Interface mutations in a nanobody designed against a Streptomyces peptidoglycan binding-like domain-containing protein

Target sequence: MAAPAAATGPCSGSTWFNYGGYWHRIPTTSDNSGNRQCHLQQGLVGGGVGELQRNLNRCYNQGLALDSNYGPATARAVRNVQSRLGISVDGIFGPQTSSAMVWAKFDSAGNYYGC

Starting nanobody sequence: QVQLVESGGGLVQPGGSLRLSCAASGRNSGFSNFFEMAWFRQAPGQGLEAVATIDVSVNQKYYADSVKGRFTISRDNSKNTLYLQMNSLRAEDTAVYYCAAEDKYQVNVKYWGQGTLVTVSS

The two are predicted to dock like this:
């Protein structure tokens, strides 16, 4: 059973992670915290939302305005991706959705290498 | 340090056009050092609105619904300059327009210009 959303705080920032020799910038509890155990949902704003929106556009072609505001369009995009991934479709970006998504790859020089 | 300077604002009649420019300068101001470059605006008594954005890494552009088909964001990497071409201007486009860029390497570091006023009035 997944932990309730209230058991984790918002993804207020993001962090660079190195997985398999590629770098990914992923929402985390705060800037550079390295902690992906957080949630984003309708009503939240900030750097974590911005990072999520960029990745939804880059890797899932969701066409969002990059305004760092988790509005109805962002919630719909998350539901679309959750459905595509075969996970719970609730429009809430949590640890399950974060781990199931692909995240844009960058090399150590900062060049984009796909998803 | 990256500095952004806007220019091109002014008074224009409804239906008219303006082109805003944003020159980037300073250490590491080359556009490959940014994740995102954008134009925001703030009308009197209103919050900031993201008007047009380029995701630099994938070279994709996004527009607010209120400006789609009328505004075009573009850039000239050789001149280190971001542009906003604004056509078919309306009174509701009156605002201070800000250029912004998000650093690729430093998480959640943004650079802002000083703003340039656009007034659409007969």
């Amino acid at each position: 059973m997944a932990a309730p959303a209230a058991a984790t705080g918002p993804c207020s920032g993001s962090t660079w992670f190195n997985y398999g020799g590629y770098w990914h910038r992923i929402p985390t509890t705060s800037d550079n915290s390295g902690n992906r155990q957080c949630h984003l949902q309708q009503g939240l704003v900030g750097g974590g939302v911005g990072e999520l929106q960029r990745n939804l556009n880059r890797c899932y072609n969701q066409g969002l305005a990059l305004d760092s505001n988790y509005g109805p369009a962002t919630a719909r995009a998350v539901r679309n991706v959750q459905s595509r991934l075969g996970i719970s479709v609730d429009g809430i970006f949590g640890p399950q959705t974060s781990s199931a998504m692909v995240w844009a790859k960058f090399d150590s020089a900062g060049n984009y290498y796909g998803c | 340090q990256v500095q952004l300077v806007e220019s091109g604002g002014g008074l224009v009649q409804p239906g008219g056009s303006l082109r805003l420019s944003c020159a980037a300068s300073g250490r590491n101001s080359g556009f490959s050092n940014f994740f995102e470059m954008a134009w925001f605006r703030q009308a009197p008594g209103q919050g900031l609105e993201a008007v047009a954005t380029i995701d630099v890494s994938v070279n994709q552009k996004y527009y607010a619904d209120s400006v789609k088909g009328r505004f075009t964001i573009s850039r000239d990497n050789s001149k280190n300059t971001l542009y906003l071409q604004m056509n078919s201007l309306r009174a509701e486009d009156t605002a201070v327009y800000y250029c912004a860029a998000e650093d690729k390497y430093q998480v959640n570091v943004k650079y802002w210009g000083q703003g340039t006023l656009v007034t659409v009035s007969s």

The site on the target, a peptidoglycan binding-like domain-containing protein from Streptomyces, includes three arginines: Arg25 on a strand, and Arg54 and Arg58 in a helical stretch that also carries Glu51. Target Trp16 and the loop residues Leu66, Phe106 and Tyr112 add nonpolar surface. In the starting binder, Glu36, Asp55 and Glu102 form salt bridges with the arginines, while Phe35, Val58 and Tyr62 are among the residues packed against the target.

Numbering is sequential along each chain and follows no antibody scheme. Structures and outcomes alike are computed, not measured, with changes in binding reflecting how a structure prediction model scores each variant's interface. Every round mutates the best binder so far, called the reference, and is compared with it.

In round 1, Glu102→Ser and Val107→Ile, both in CDR3, are predicted to be severely damaging. Glu102 pairs with target Arg25 and Arg54 in the reference, and Val107 rests against target Ser14, Arg25 and Asp31. The variant cannot be placed reliably. Losing the charge seems a likelier cause than adding one carbon to valine, but the two are not separated.

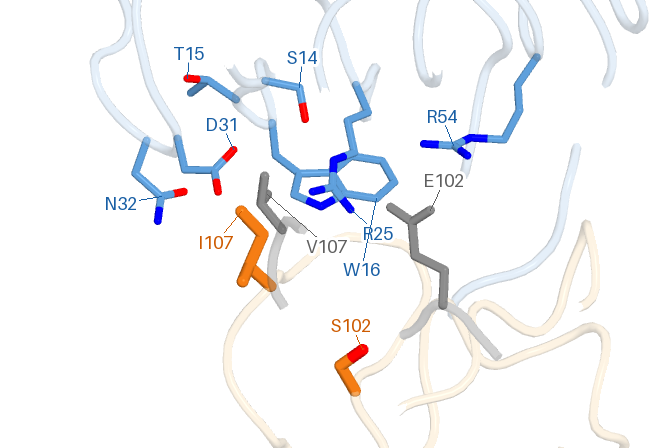
Glu102→Ser and Val107→Ile, with old side chains in gray, new ones in orange, and target residues including Arg25, Asp31 and Arg54 in blue. These views use one predicted model apiece and draw its polar contacts as dashes; the text follows the consensus of the predictions, so the two can differ.

Round 2 combines Ser57→Ala in CDR2 with Asn108→Gly in CDR3, and the result is superior by the score. Ser57 only grazes the target, whereas Ala57 packs against target Phe106, a suitable partner for a methyl group. Gly108 gives up a hydrogen bond to target Asp31, and binder Glu36 gains contact with target Leu66. Neither mutation can be credited alone, and both enter the reference.

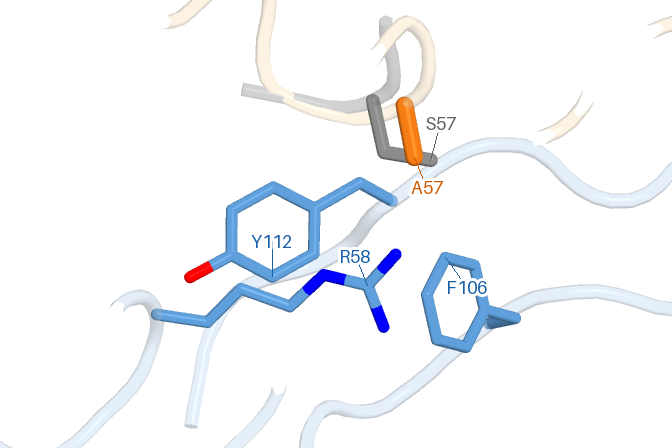
Ser57→Ala with target Arg58, Phe106 and Tyr112.

Round 3 makes two CDR2 mutations, Ala57→Leu and Tyr62→Ser, and is far inferior by the score. No dependable binding arrangement emerges. Leucine may crowd target Phe106, and serine lacks the ring that Tyr62 lays against target Asn57, Gly63 and Leu66.

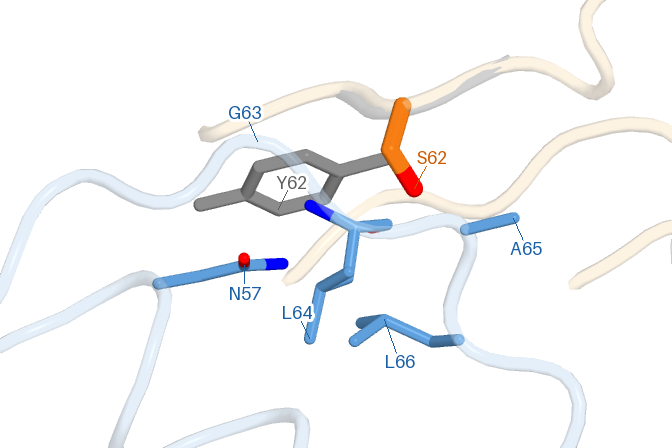
Tyr62→Ser overlaid on the reference pose, with target Asn57, Gly63 and Leu66.

Tyr62→Met alone, in round 4, is predicted to be highly damaging. Methionine is hydrophobic and fairly large, yet the binder's position becomes uncertain. This suggests that the target surface at Asn57, Gly63 and Leu66 suits a flat, rigid ring better than a flexible chain.

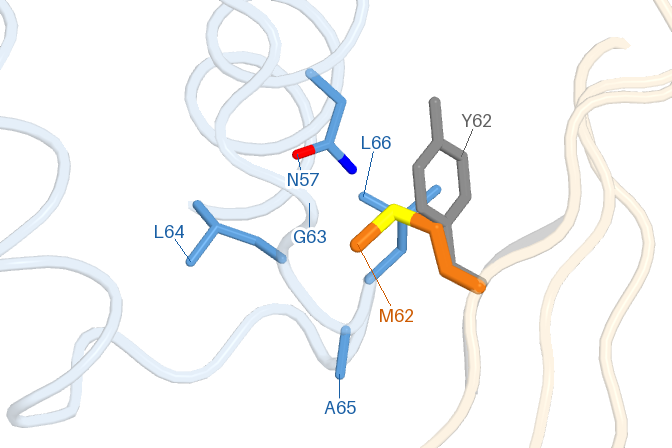
Tyr62→Met overlaid on the reference pose, with target Asn57, Gly63 and Leu66.

Round 5 pairs Asp55→Ala in CDR2 with Tyr105→Phe in CDR3 and is far inferior by the score. The first removes the carboxylate that pairs with target Arg58, and the second removes the hydroxyl bonded to the backbone of target Ala109. Either loss could explain why no reliable complex is predicted.

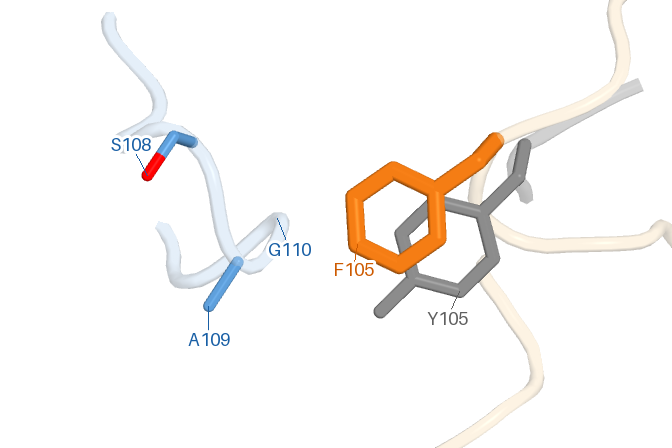
Tyr105→Phe with target Ser108, Ala109 and Gly110.

In round 6, Phe35→Arg in CDR1 and Lys104→Asn in CDR3 are predicted to be strongly damaging. Phe35 lies against target Trp16, Arg25 and Phe106. Arg35 gains a salt bridge to target Glu51 but brings positive charge close to all three target arginines, probably at a net cost. Asn104 also lacks the backbone hydrogen bond that Lys104 makes to target Arg25.

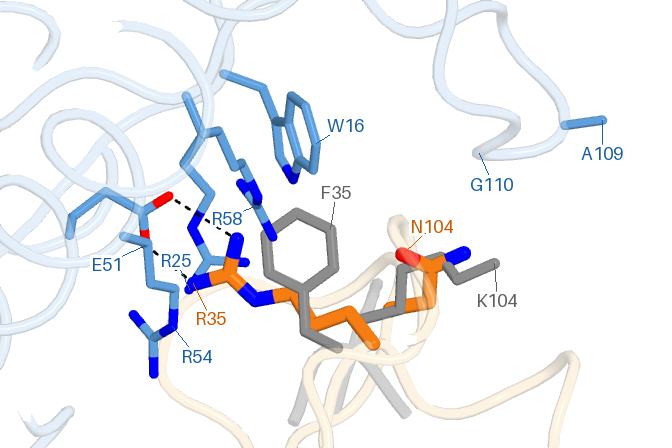
Phe35→Arg and Lys104→Asn with target Trp16, Arg25, Glu51, Arg54 and Arg58.

Glu36→Ile in CDR1, the mutation of round 7, is predicted to be tolerated, scoring about level with the reference. The salt bridge to target Arg54 and the contact with target Leu66 give way to packing against Arg54. The charge here therefore appears dispensable, perhaps because nonpolar contact compensates. The reference keeps Glu36.

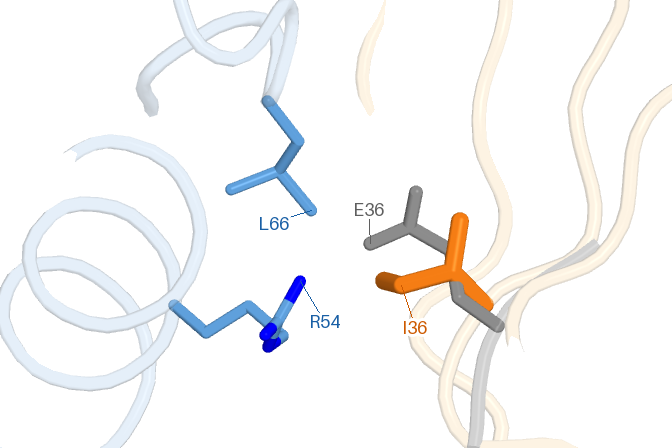
Glu36→Ile with target Arg54 and Leu66.

Round 8 joins Glu36→Ile to Glu102→Ser, and the variant is far inferior by the score. Both acidic partners of target Arg54 are removed, along with the bridge to target Arg25, and the binder finds no convincing placement. Since Ile36 alone is tolerated, the result points to the loss of Glu102, possibly aggravated by removing both charges together.

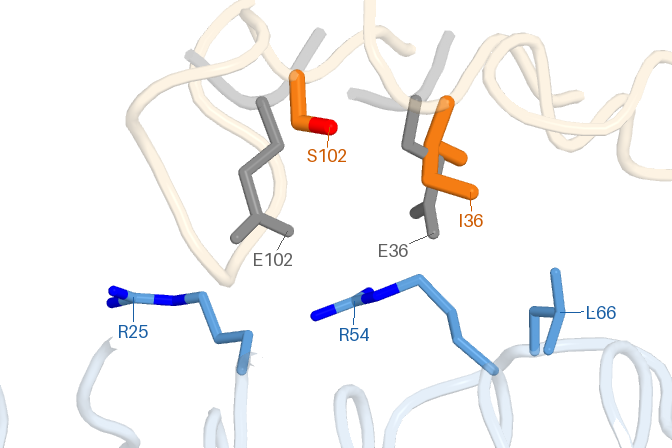
Glu36→Ile and Glu102→Ser with target Arg25, Arg54 and Leu66.

In round 9, Tyr62→Asn is predicted to be severely damaging. The modelled complex is unreliable, and a short polar amide presumably cannot cover target Asn57, Gly63 and Leu66 as the ring does.

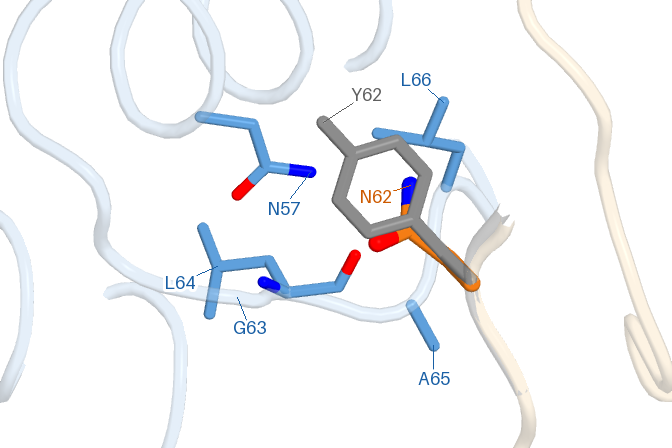
Tyr62→Asn overlaid on the reference pose, with target Asn57, Gly63 and Leu66.

Round 10 introduces Asp55→Glu, which is far inferior by the score. The charge that pairs with target Arg58 is retained and the side chain grows by just one methylene, yet the binder can no longer be placed with confidence. The salt bridge or its surroundings probably require the shorter reach of aspartate.

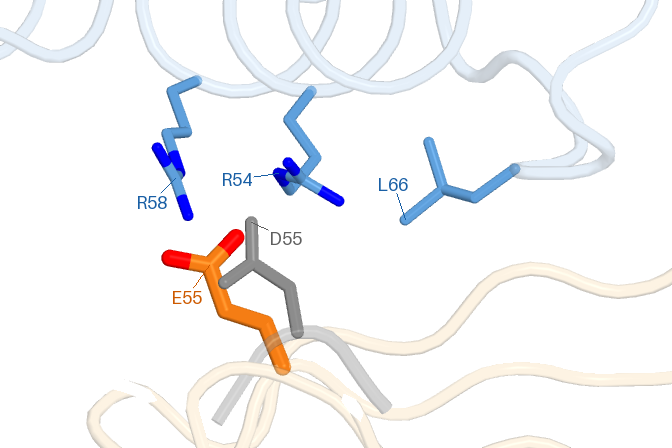
Asp55→Glu overlaid on the reference pose, with target Arg54, Arg58 and Leu66.

Glu36→Tyr and Glu102→Trp, made together in round 11, are predicted to be highly damaging. Aromatic rings can stack on arginine, but exchanging the salt bridges to target Arg25 and Arg54 for these two yields no trustworthy complex. Lost charge and added bulk may both contribute.

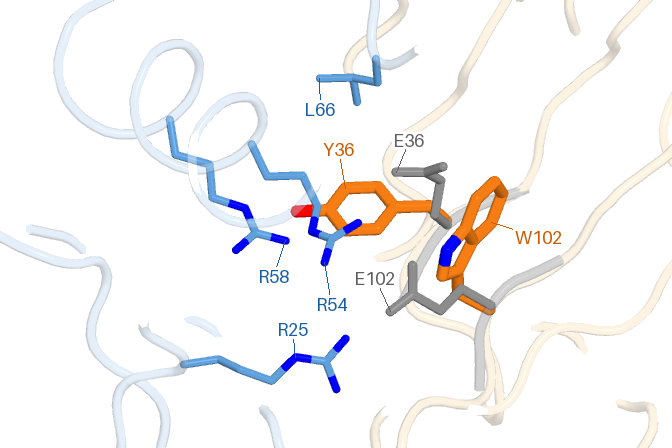
Glu36→Tyr and Glu102→Trp overlaid on the reference pose, with target Arg25, Arg54, Arg58 and Leu66.

In round 12, Phe35→Tyr is predicted to be advantageous. The ring stays against target Trp16 and Arg25, trades Phe106 for packing with Glu51, Arg54 and Arg58, and the side chain now hydrogen-bonds to Glu51 and Arg58. A hydroxyl can both donate and accept hydrogen bonds, which plausibly suits this mixture of charges. Elsewhere, binder Glu102 no longer sits near the like charge of target Glu51, although binder Glu36 loses contact with target Leu66 and binder Lys104 loses its backbone bond to target Arg25. Tyr35 joins the reference.

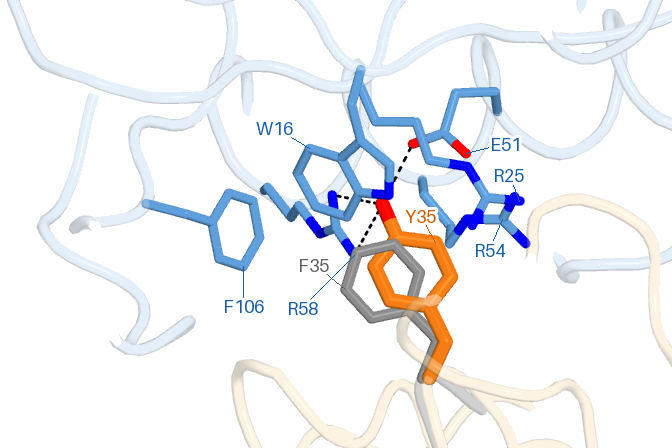
Phe35→Tyr with target Trp16, Arg25, Glu51, Arg54, Arg58 and Phe106.

Round 13 alters CDR3 with Asp103→Gln and Val107→Phe and is far inferior by the score. Asp103 only brushes target Arg25, and Gln103 makes no lasting contact. Val107 rests on target Arg25 and Asp31, whereas Phe107 meets target Trp16, Trp23 and Ser108. Binder Tyr35 loses target Arg25 and Glu51, and binder Lys110 approaches the like charge of target Arg54, suggesting an unfavorable shift of the interface.

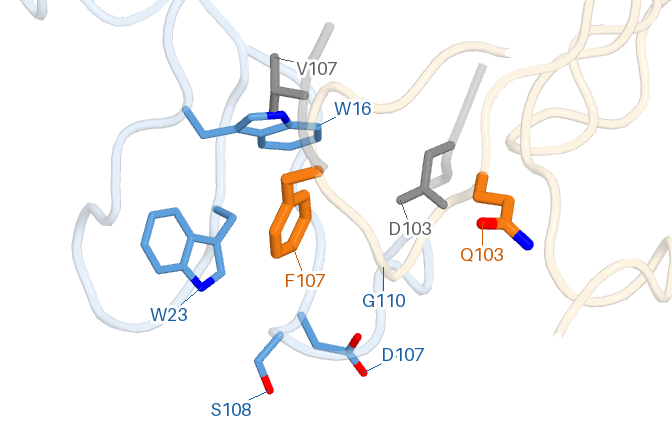
Asp103→Gln and Val107→Phe, with the reference binder overlaid on the new pose near target Trp16, Trp23 and Ser108.

Gln60→Glu in CDR2 and Gln106→Leu in CDR3 are predicted to be tolerated in round 14, with essentially no change. Neither position touches the target consistently before or after mutation, which probably explains the indifference. Neither mutation is carried forward.

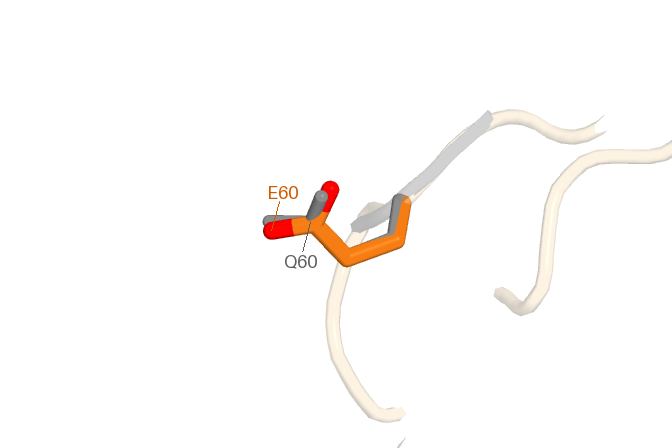
Gln60→Glu, with no target residue near enough to be drawn.

Round 15 tests Lys104→Ala, which is predicted to be strongly damaging. The variant has no reliable placement, although Lys104 in the reference only skims target Trp16, Arg25 and Gly110. These contacts do not explain so large an effect.

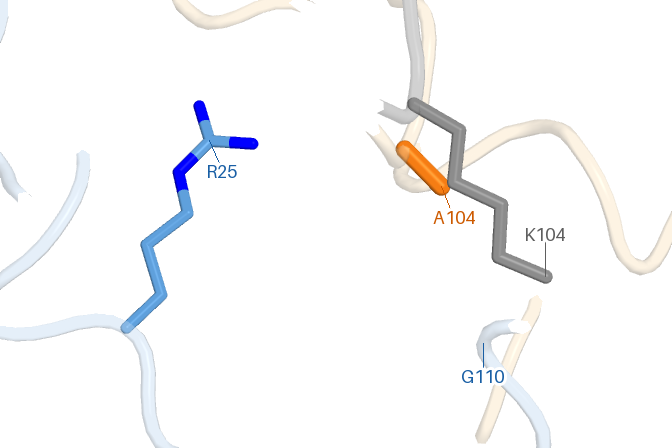
Lys104→Ala with target Arg25 and Gly110.

With Val58→Glu and Tyr62→Lys in CDR2, round 16 is far inferior by the score. Val58 packs against target Arg58 and Tyr112, and Tyr62 covers the patch around target Leu66. The variant's binding arrangement is unresolved. Burying charge at either position may be costly, and losing the ring could be enough by itself.

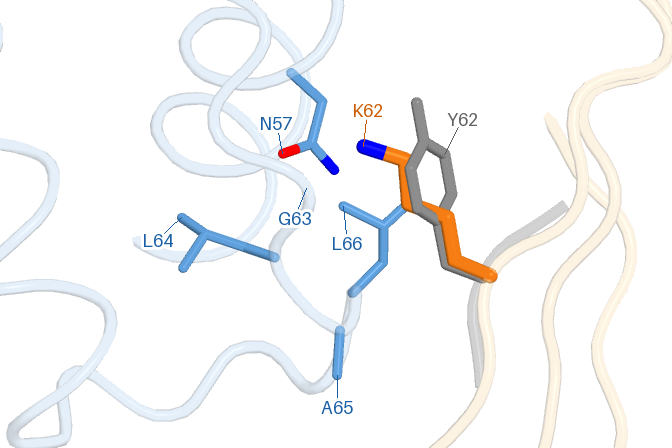
Tyr62→Lys overlaid on the reference pose, with target Asn57, Gly63 and Leu66.

In round 17, Tyr35→His and Glu36→Ala are predicted to be severely damaging. The smaller histidine still meets target Trp16 and Arg54 but lacks the hydrogen bonds to Glu51 and Arg58. Ala36 forfeits the bridge to target Arg54, and binder Glu102 again lies near target Glu51. Round 7 makes position 35 the likelier cause, though alanine may not compensate as isoleucine seems to.

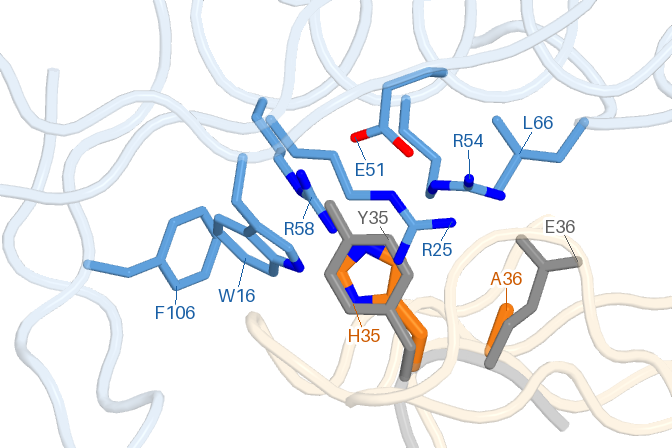
Tyr35→His and Glu36→Ala with target Trp16, Glu51, Arg54 and Arg58.

Round 18 combines Tyr62→Thr with Glu102→Tyr and is far inferior by the score. It removes both the ring against target Leu66 and the charge paired with target Arg25, and no credible complex results. Earlier rounds suggest that either change could be responsible.

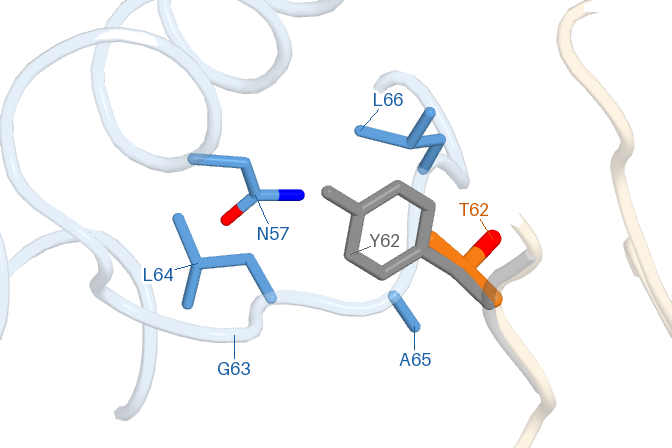
Tyr62→Thr overlaid on the reference pose, with target Asn57, Gly63 and Leu66.

Tyr35→Trp and Glu102→Gln, in round 19, are predicted to be highly damaging. Trp35 packs against target Trp16, Arg25, Arg54 and Phe106 without the hydrogen bonds of tyrosine. Gln102, similar in size to glutamate but neutral, loses the bridge to target Arg25. Binder Lys104 regains its backbone bond to that arginine, which apparently cannot offset the combined losses.

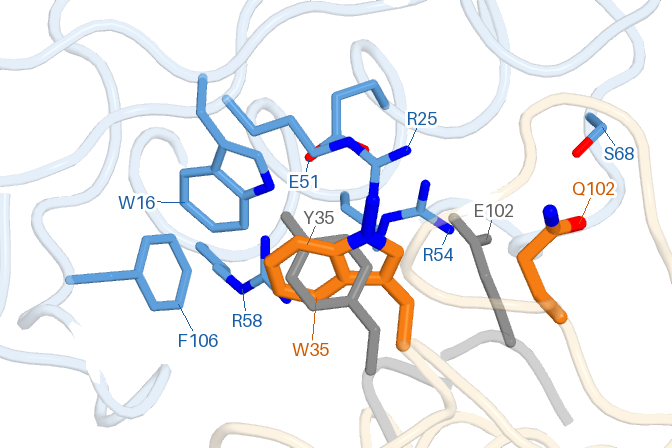
Tyr35→Trp and Glu102→Gln with target Trp16, Arg25, Arg54 and Phe106.

The best design is that of round 12, carrying Phe35→Tyr, Ser57→Ala and Asn108→Gly. It is far superior to the starting nanobody by the score, and its interface is predicted with confidence.

Final nanobody sequence: QVQLVESGGGLVQPGGSLRLSCAASGRNSGFSNFYEMAWFRQAPGQGLEAVATIDVAVNQKYYADSVKGRFTISRDNSKNTLYLQMNSLRAEDTAVYYCAAEDKYQVGVKYWGQGTLVTVSS

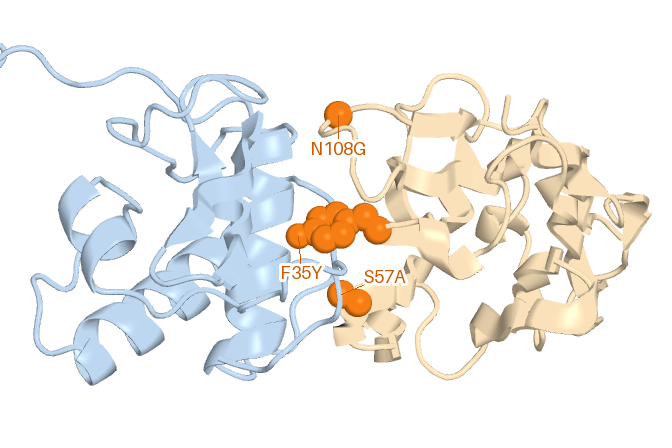
The whole final complex, with the target in pale blue, the binder in pale orange and side chains that differ from the start as orange spheres.

For this target, the predictions favor a binder that meets the arginines with well-placed acids and covers the adjoining surface with tyrosines. Binder position 35 does best as tyrosine, packing against target Trp16 and Arg25 while hydrogen-bonding to Glu51 and Arg58. Binder Tyr62 supplies a ring over target Asn57, Gly63 and Leu66 that no tested replacement matches. The favored acids are Asp55, facing target Arg58, and Glu102, facing target Arg25, although the evidence for Glu102 comes only from paired mutations. Binder position 36 accepts either glutamate or isoleucine.

Around this core, the predictions favor keeping the binder's small side chains at Ala57, Val58 and Val107, none tested alone, and retaining Lys104 despite its slight contacts. Binder positions 60 and 106 appear more permissive. The predictions disfavor removing the ring at 62 or lengthening the acid at 55 and, less directly, neutralizing 102 or placing positive charge at 35 among the target's arginines.